# Side-chain substitutions in a minibinder against a DUF7000 protein

The target was a bacterial DUF7000 domain-containing protein, and the sequence used may represent a single domain of it. The site lay across several strands and neighbouring loops, with a few helical residues, and mixed aromatic side chains with charged ones.

Target sequence: MDTLDKDIRELRKRLTDGSIQRAYRGIVSYMARLRKEFADQRGERSVSGLYQGYFDMTYFALSSDALKERDLKLAVVFNYETFGYEVWLAARNRKVQRHYWELLSNAGYKKHRLIEPSVGTDAIVTVVLAADYSMEEEHSLTKQIGKGVTAFERDIVSFLNAVDAR

Starting binder, 77 residues: MTEREVARAVARVVLRAHENDDNLGVGISDEDLKAAFEEAKGDEVSDEEFERYFQMYQFILRFTEEEARELLEELDA

All structures and binding outcomes here came from a model, and none was measured.

In the starting complex, a binder loop containing Asp21 to Val26 ran from the target's Asn93 and Arg94 to its strand residues Tyr59 and Lys73. The binder's second helix met the target's Ser48, Lys68 and Arg92, while its third helix lay along the target loop from Gly49 to Asp56. Each trial made one substitution in the template, meaning the best design up to that point, and was compared with it.

## Trial 1: Asp30 to Leu

Basically, Asp30 to Leu pushed predicted binding downward. In the binder's second helix, Asp30 had rested against the target's Ser48 and hydrogen-bonded to the backbone of Gly49. The variant could not be placed with confidence. Leucine is similar in size but its side chain cannot hydrogen-bond, so this stretch of target backbone probably needed a polar partner. Asp30 stayed.

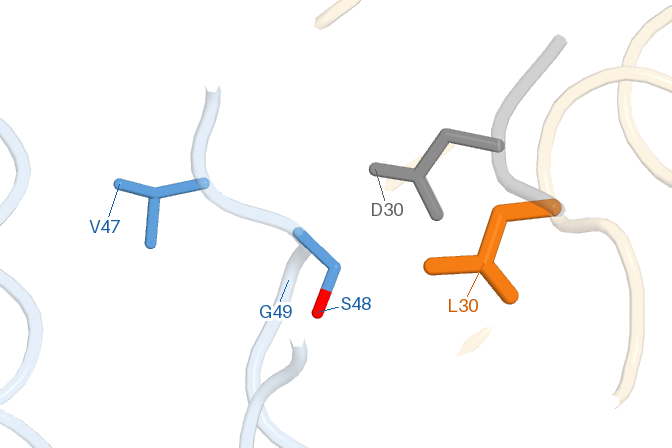
Asp30 to Leu beside the target's Val47, Ser48 and Gly49, with the old side chain gray, the new one orange and target residues blue. Each close-up shows one of several predicted models, with close polar atoms joined by dashes; some don't hold up in repeat predictions, and the text doesn't count them.

## Trial 2: Asp21 to Trp

With Asp21 to Trp applied, predicted binding was reduced. Binder loop residue Asp21 had engaged the target's Arg94 through a salt bridge, packing and a hydrogen bond between their backbones. Tryptophan can stack against arginine, but no reliable complex emerged, perhaps because the large ring did not fit this loop. The template was unchanged.

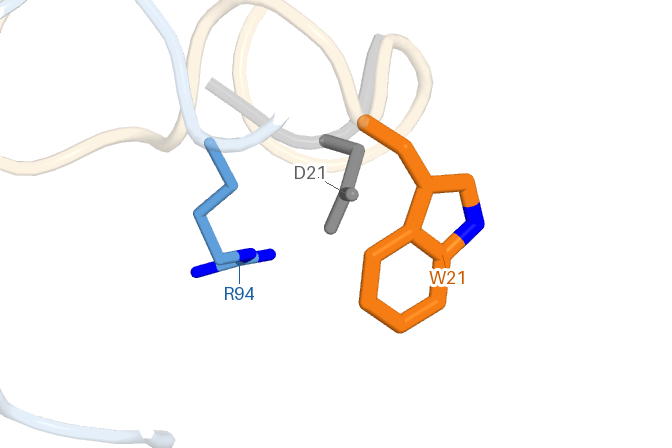
Asp21 to Trp near the target's Arg94, with the variant laid onto the earlier design's pose.

## Trial 3: Asp21 to Phe

Asp21 to Phe gave a binder predicted to be looser than the template. A smaller ring now replaced the carboxylate facing the target's Arg94, and the binding mode was again uncertain. Together with tryptophan, this suggested that bulky aromatics suited the position poorly, although the effects of size and lost charge could not be separated. Asp21 was retained.

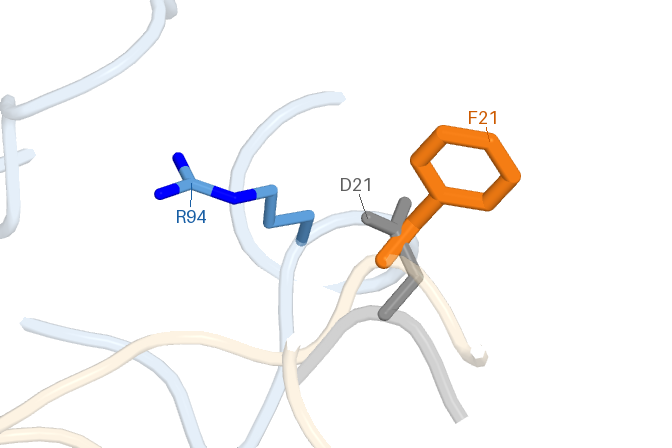
Asp21 to Phe beside the target's Arg94.

## Trial 4: Val26 to Ile

According to the prediction, Val26 to Ile made the binder better at holding the target. From the binder loop, Val26 had packed against the target's Tyr59, Ala75, Ala90 and Asp122, with a backbone hydrogen bond to Lys73. Isoleucine gave up Ala75 but kept the rest, added packing against the target's Trp88 and Lys73, and formed a backbone hydrogen bond to Tyr59. Its extra carbon plausibly filled this largely hydrophobic patch more completely. Ile26 entered the template.

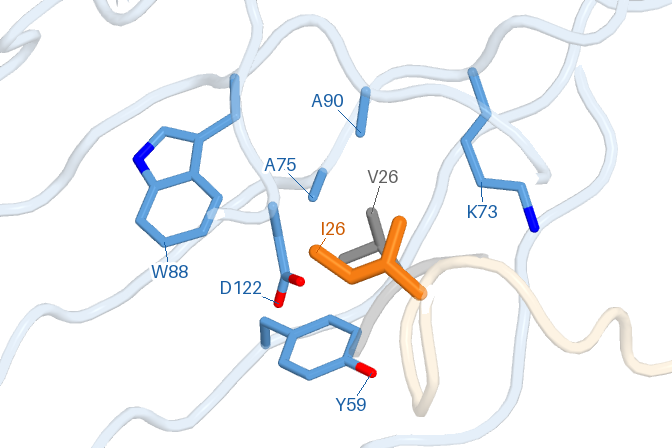
Val26 to Ile among the target's Tyr59, Lys73, Ala75, Trp88, Ala90 and Asp122.

## Trial 5: Asp21 to Glu

Basically, Asp21 to Glu left predicted binding about where it was. Glutamate only grazed the target's Asn93 and Arg94, without aspartate's salt bridge or backbone bond. Elsewhere, binder Asn23 lost a backbone hydrogen bond to the target's Arg92, and binder Arg62 gained packing against the target's Met57. The close grip on Arg94 thus appeared dispensable, and position 21 seemed to tolerate a flexible acidic side chain better than a ring. With no gain, the template kept aspartate.

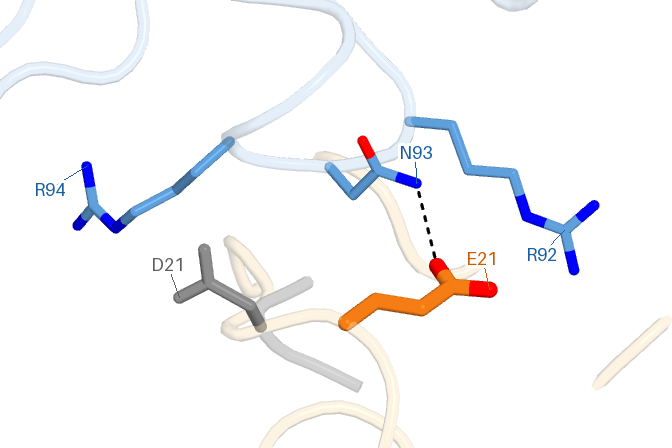
Asp21 to Glu near the target's Arg92, Asn93 and Arg94.

## Trial 6: Phe63 to Leu

With Phe63 to Leu applied, binding was predicted to be enhanced. Neither side chain at this loop position, just past the binder's third helix, made lasting contact with the target.

The differences lay elsewhere. Binder Ile26 gained packing on the target's Ala75, binder Ile28 a backbone hydrogen bond to Lys73, and binder Phe54 packing on Tyr51. Lost were the salt bridge from binder Asp21 to Arg94, the backbone bond from binder Ile26 to Tyr59, and the packing of binder Arg62 on Tyr51. The smaller side chain may have let the binder settle differently, but these exchanges did not clearly explain the gain. Leu63 was carried forward.

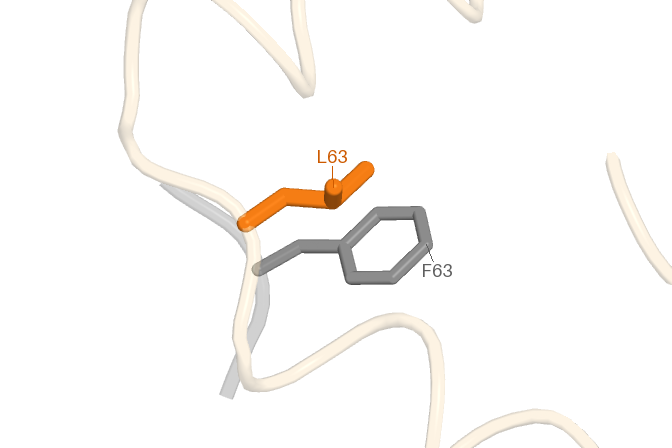
Phe63 to Leu, with no target residue close enough to be drawn.

## Trial 7: Asp32 to Asn

Asp32 to Asn produced a binder expected to be far looser than the template. Asp32, in the binder's second helix, had formed a salt bridge with the target's Arg92, and the variant had no dependable docked position. Because asparagine keeps almost the same shape while dropping the charge, the negative charge was probably what mattered. Asp32 stayed.

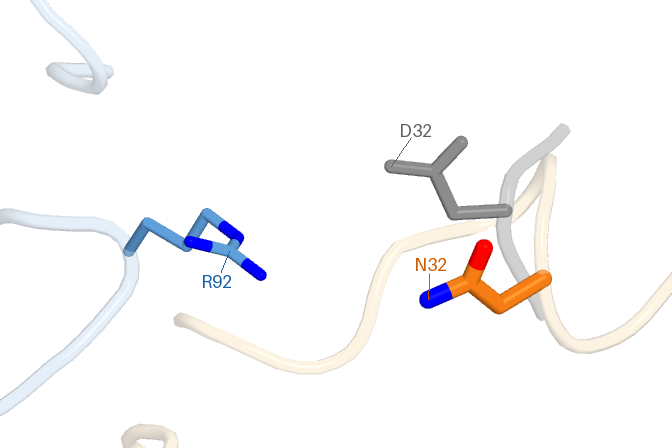
Asp32 to Asn beside the target's Arg92.

## Trial 8: Tyr57 to Phe

According to the prediction, Tyr57 to Phe made the binder worse at holding the target. Tyr57, in the binder's third helix, had packed against the target's Tyr51, whereas phenylalanine made no consistent contact. Binder Phe54 and Leu61 also lost Tyr51, and binder Ile28 lost its backbone bond to the target's Lys73. New packing of binder Asp22 on Asn93 and binder Arg62 on Tyr51 apparently did not compensate. The hydroxyl may have helped seat the helix, although no hydrogen bond from it to the target was seen. Tyr57 was kept.

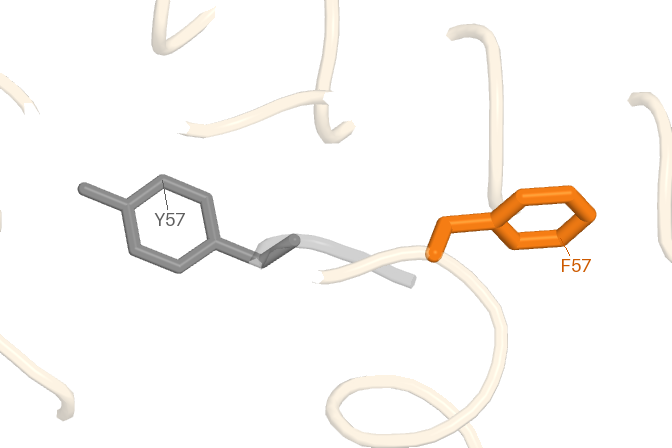
Tyr57 to Phe, with the old binder laid onto the new pose and no target residue near enough to be drawn.

## Trial 9: Gly27 to Val

Basically, Gly27 to Val pushed predicted binding sharply downward. In the binder loop, Gly27 had only brushed the target's Lys73, Ala91 and Arg92, yet with valine the model found no convincing arrangement. Glycine fits narrow gaps and permits backbone angles that a branched residue resists, and either property could have mattered here. The template kept Gly27.

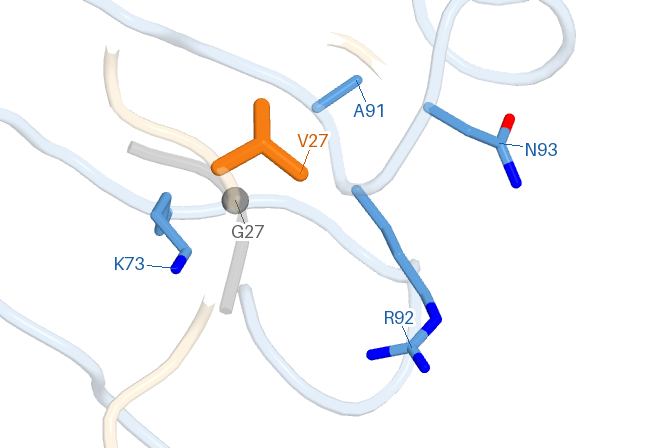
Gly27 to Val near the target's Lys73, Ala91, Arg92 and Asn93.

## Trial 10: Phe54 to Leu

With Phe54 to Leu applied, predicted binding was greatly reduced. From the binder's third helix, Phe54 had lain across the target's Gly49, Leu50 and Tyr51. The leucine variant's placement was unreliable. Hydrophobicity alone seemed insufficient, probably because a broad, flat ring covers this loop better than a short branched chain does. Phe54 remained.

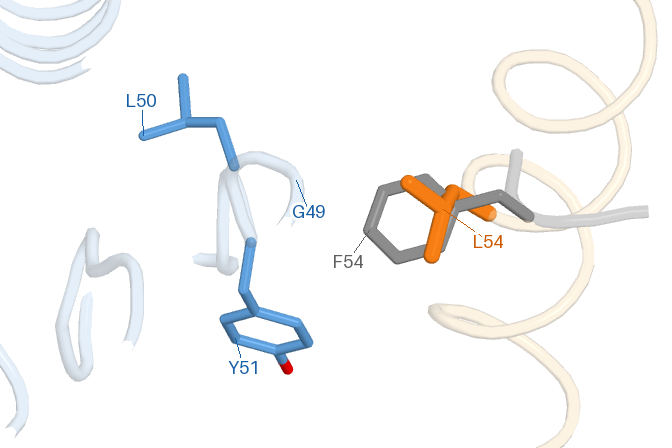
Phe54 to Leu against the target's Gly49, Leu50 and Tyr51.

## Trial 11: Asp22 to His

Asp22 to His yielded a binder predicted to be much looser than the template. By this stage, binder loop residue Asp22 formed a salt bridge with the target's Arg92. Histidine is larger and offers no negative charge, and the variant gave no trustworthy complex. As with binder Asp32, the result suggested that Arg92 favored acidic neighbours. Asp22 was retained.

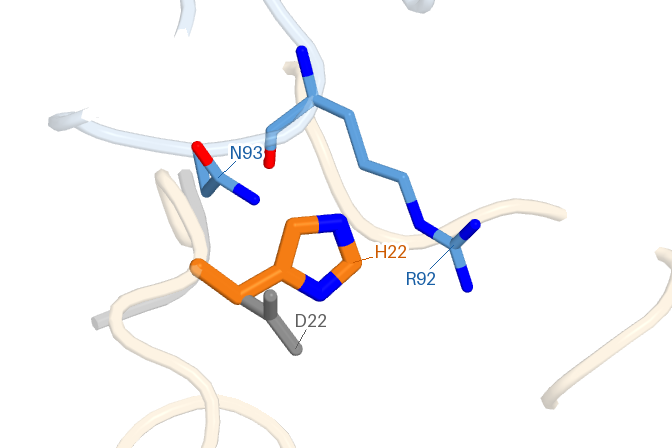
Asp22 to His beside the target's Arg92 and Asn93.

## Trial 12: Ile28 to Leu

According to the prediction, Ile28 to Leu improved the binder's hold on the target. Ile28, in the binder loop, had made a backbone hydrogen bond to the target's Lys73, while leucine packed against Arg92 instead. Binder Ile26 also lost its backbone bond to Lys73, and binder Gly25 gained one to the target's Tyr51. Moving the branch point away from the backbone may have let the loop shift and cover the nonpolar part of the arginine. Leu28 joined the template.

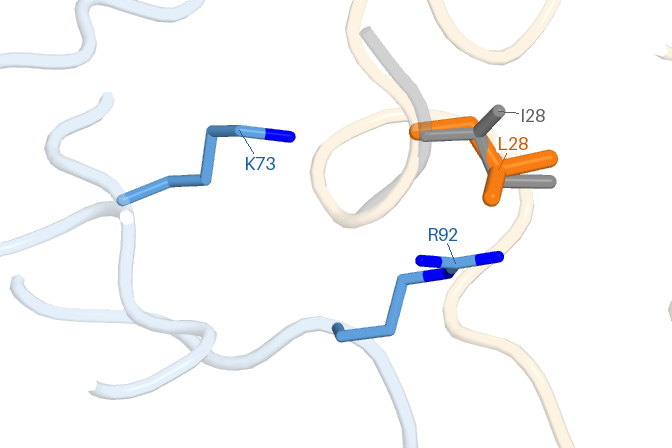
Ile28 to Leu near the target's Lys73 and Arg92.

## Trial 13: Asn23 to Ile

Basically, Asn23 to Ile pushed predicted binding upward. Binder loop residue Asn23 had packed on the target's Asp122 and shared a backbone hydrogen bond with Arg92. Isoleucine preserved both and also packed against the target's Ala91, Arg92, Asn93, Arg94 and Gln97. Although mostly polar, these residues have carbon-rich portions, which plausibly formed a recess for a branched hydrophobic side chain. Ile23 was carried forward.

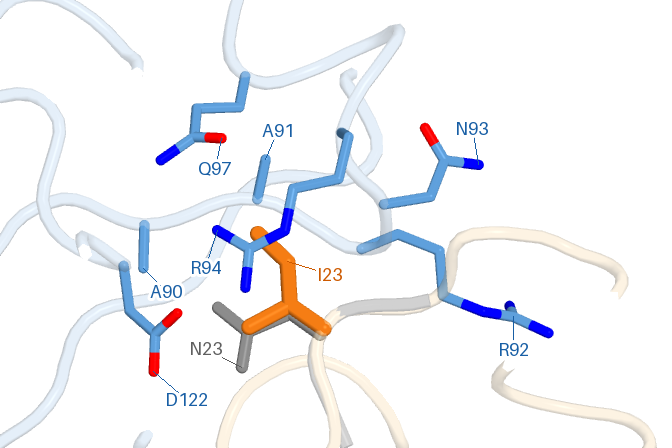
Asn23 to Ile among the target's Ala90, Ala91, Arg92, Asn93, Arg94, Gln97 and Asp122.

## Trial 14: Ser29 to Lys

With Ser29 to Lys applied, binding was expected to be much weaker. Ser29, at the end of the binder loop, had made only glancing contact with the target's Lys73. The lysine variant's position on the target remained unresolved. A long, positive side chain near the target's Lys73 and Arg92 could have caused repulsion, crowding or both. Ser29 stayed.

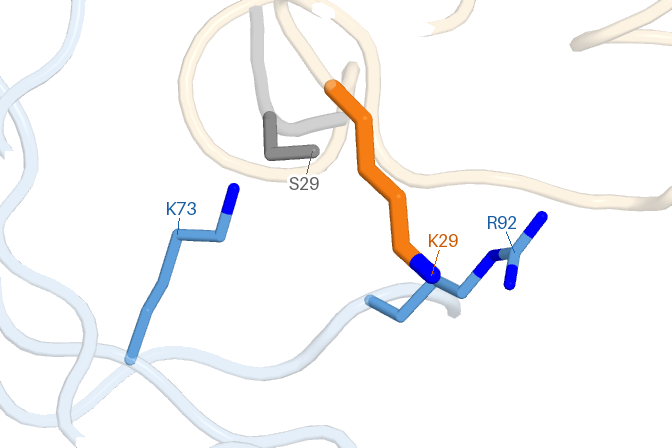
Ser29 to Lys near the target's Lys73 and Arg92.

## Trial 15: Arg62 to Leu

Arg62 to Leu left the binder looser than the template in the prediction. In the binder's third helix, Arg62 had packed against the target's Tyr54 and formed a salt bridge with Asp56. Leucine scarcely reached Tyr54 and could not pair with Asp56, so both length and positive charge probably contributed. Arg62 was kept.

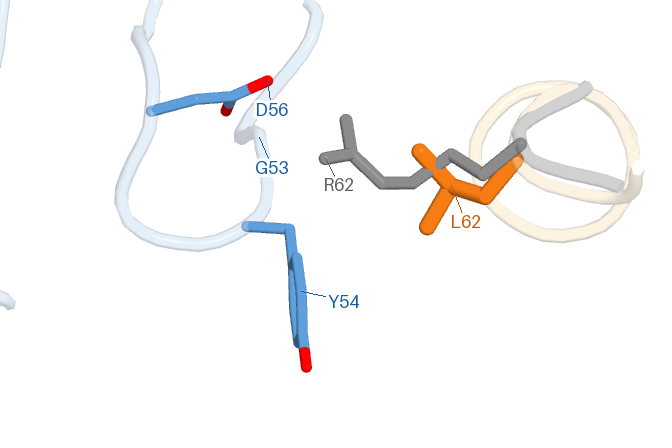
Arg62 to Leu beside the target's Gly53, Tyr54 and Asp56.

## The final design

The best design was the template established in trial 13, combining Val26 to Ile, Phe63 to Leu, Ile28 to Leu and Asn23 to Ile. It was predicted to bind far better than the starting design, and its interface was modelled with confidence.

Final sequence: MTEREVARAVARVVLRAHENDDILGIGLSDEDLKAAFEEAKGDEVSDEEFERYFQMYQFILRLTEEEARELLEELDA

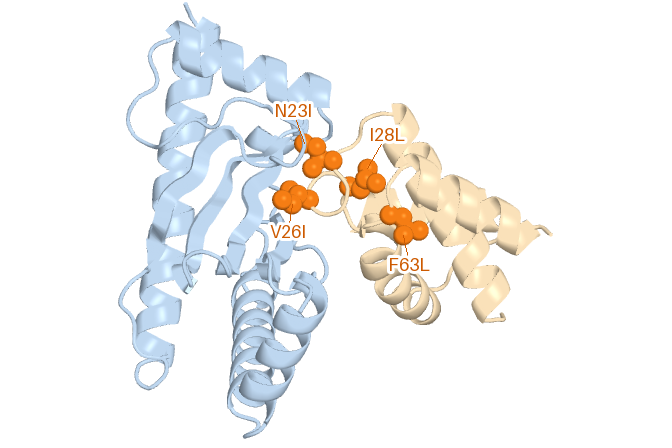
The whole final complex, with the target pale blue, the binder pale orange and side chains that differ from the start as orange spheres.

## What the target wants from a binder

In the binder loop, the predictions favored well-fitted aliphatic side chains: Ile23 against the target's Ala91 to Arg94, Ile26 on Tyr59, Ala75 and Trp88, and Leu28 on Arg92. They favored small neighbours at binder Gly27, whose backbone bonded to the target's Lys73 in the final model, and at Ser29. Away from direct contact, leucine was preferred to phenylalanine at binder position 63.

Among polar contacts, the predictions favored acidic binder residues 22 and 32 for the target's Arg92, binder Asp30 for the Gly49 backbone, and binder Arg62 for Asp56. Binder position 21 accepted either aspartate or glutamate. Around the target's Tyr51, they favored the aromatic pair of binder Phe54 and Tyr57. Binder Glu31, Gln58, Phe59 and Leu61 also contacted the target but were never varied.

The predictions argued against aromatic rings at binder position 21, valine at 27, lysine at 29, removing the charge at 22, 30, 32 or 62, and trimming the side chains at 54 or 57.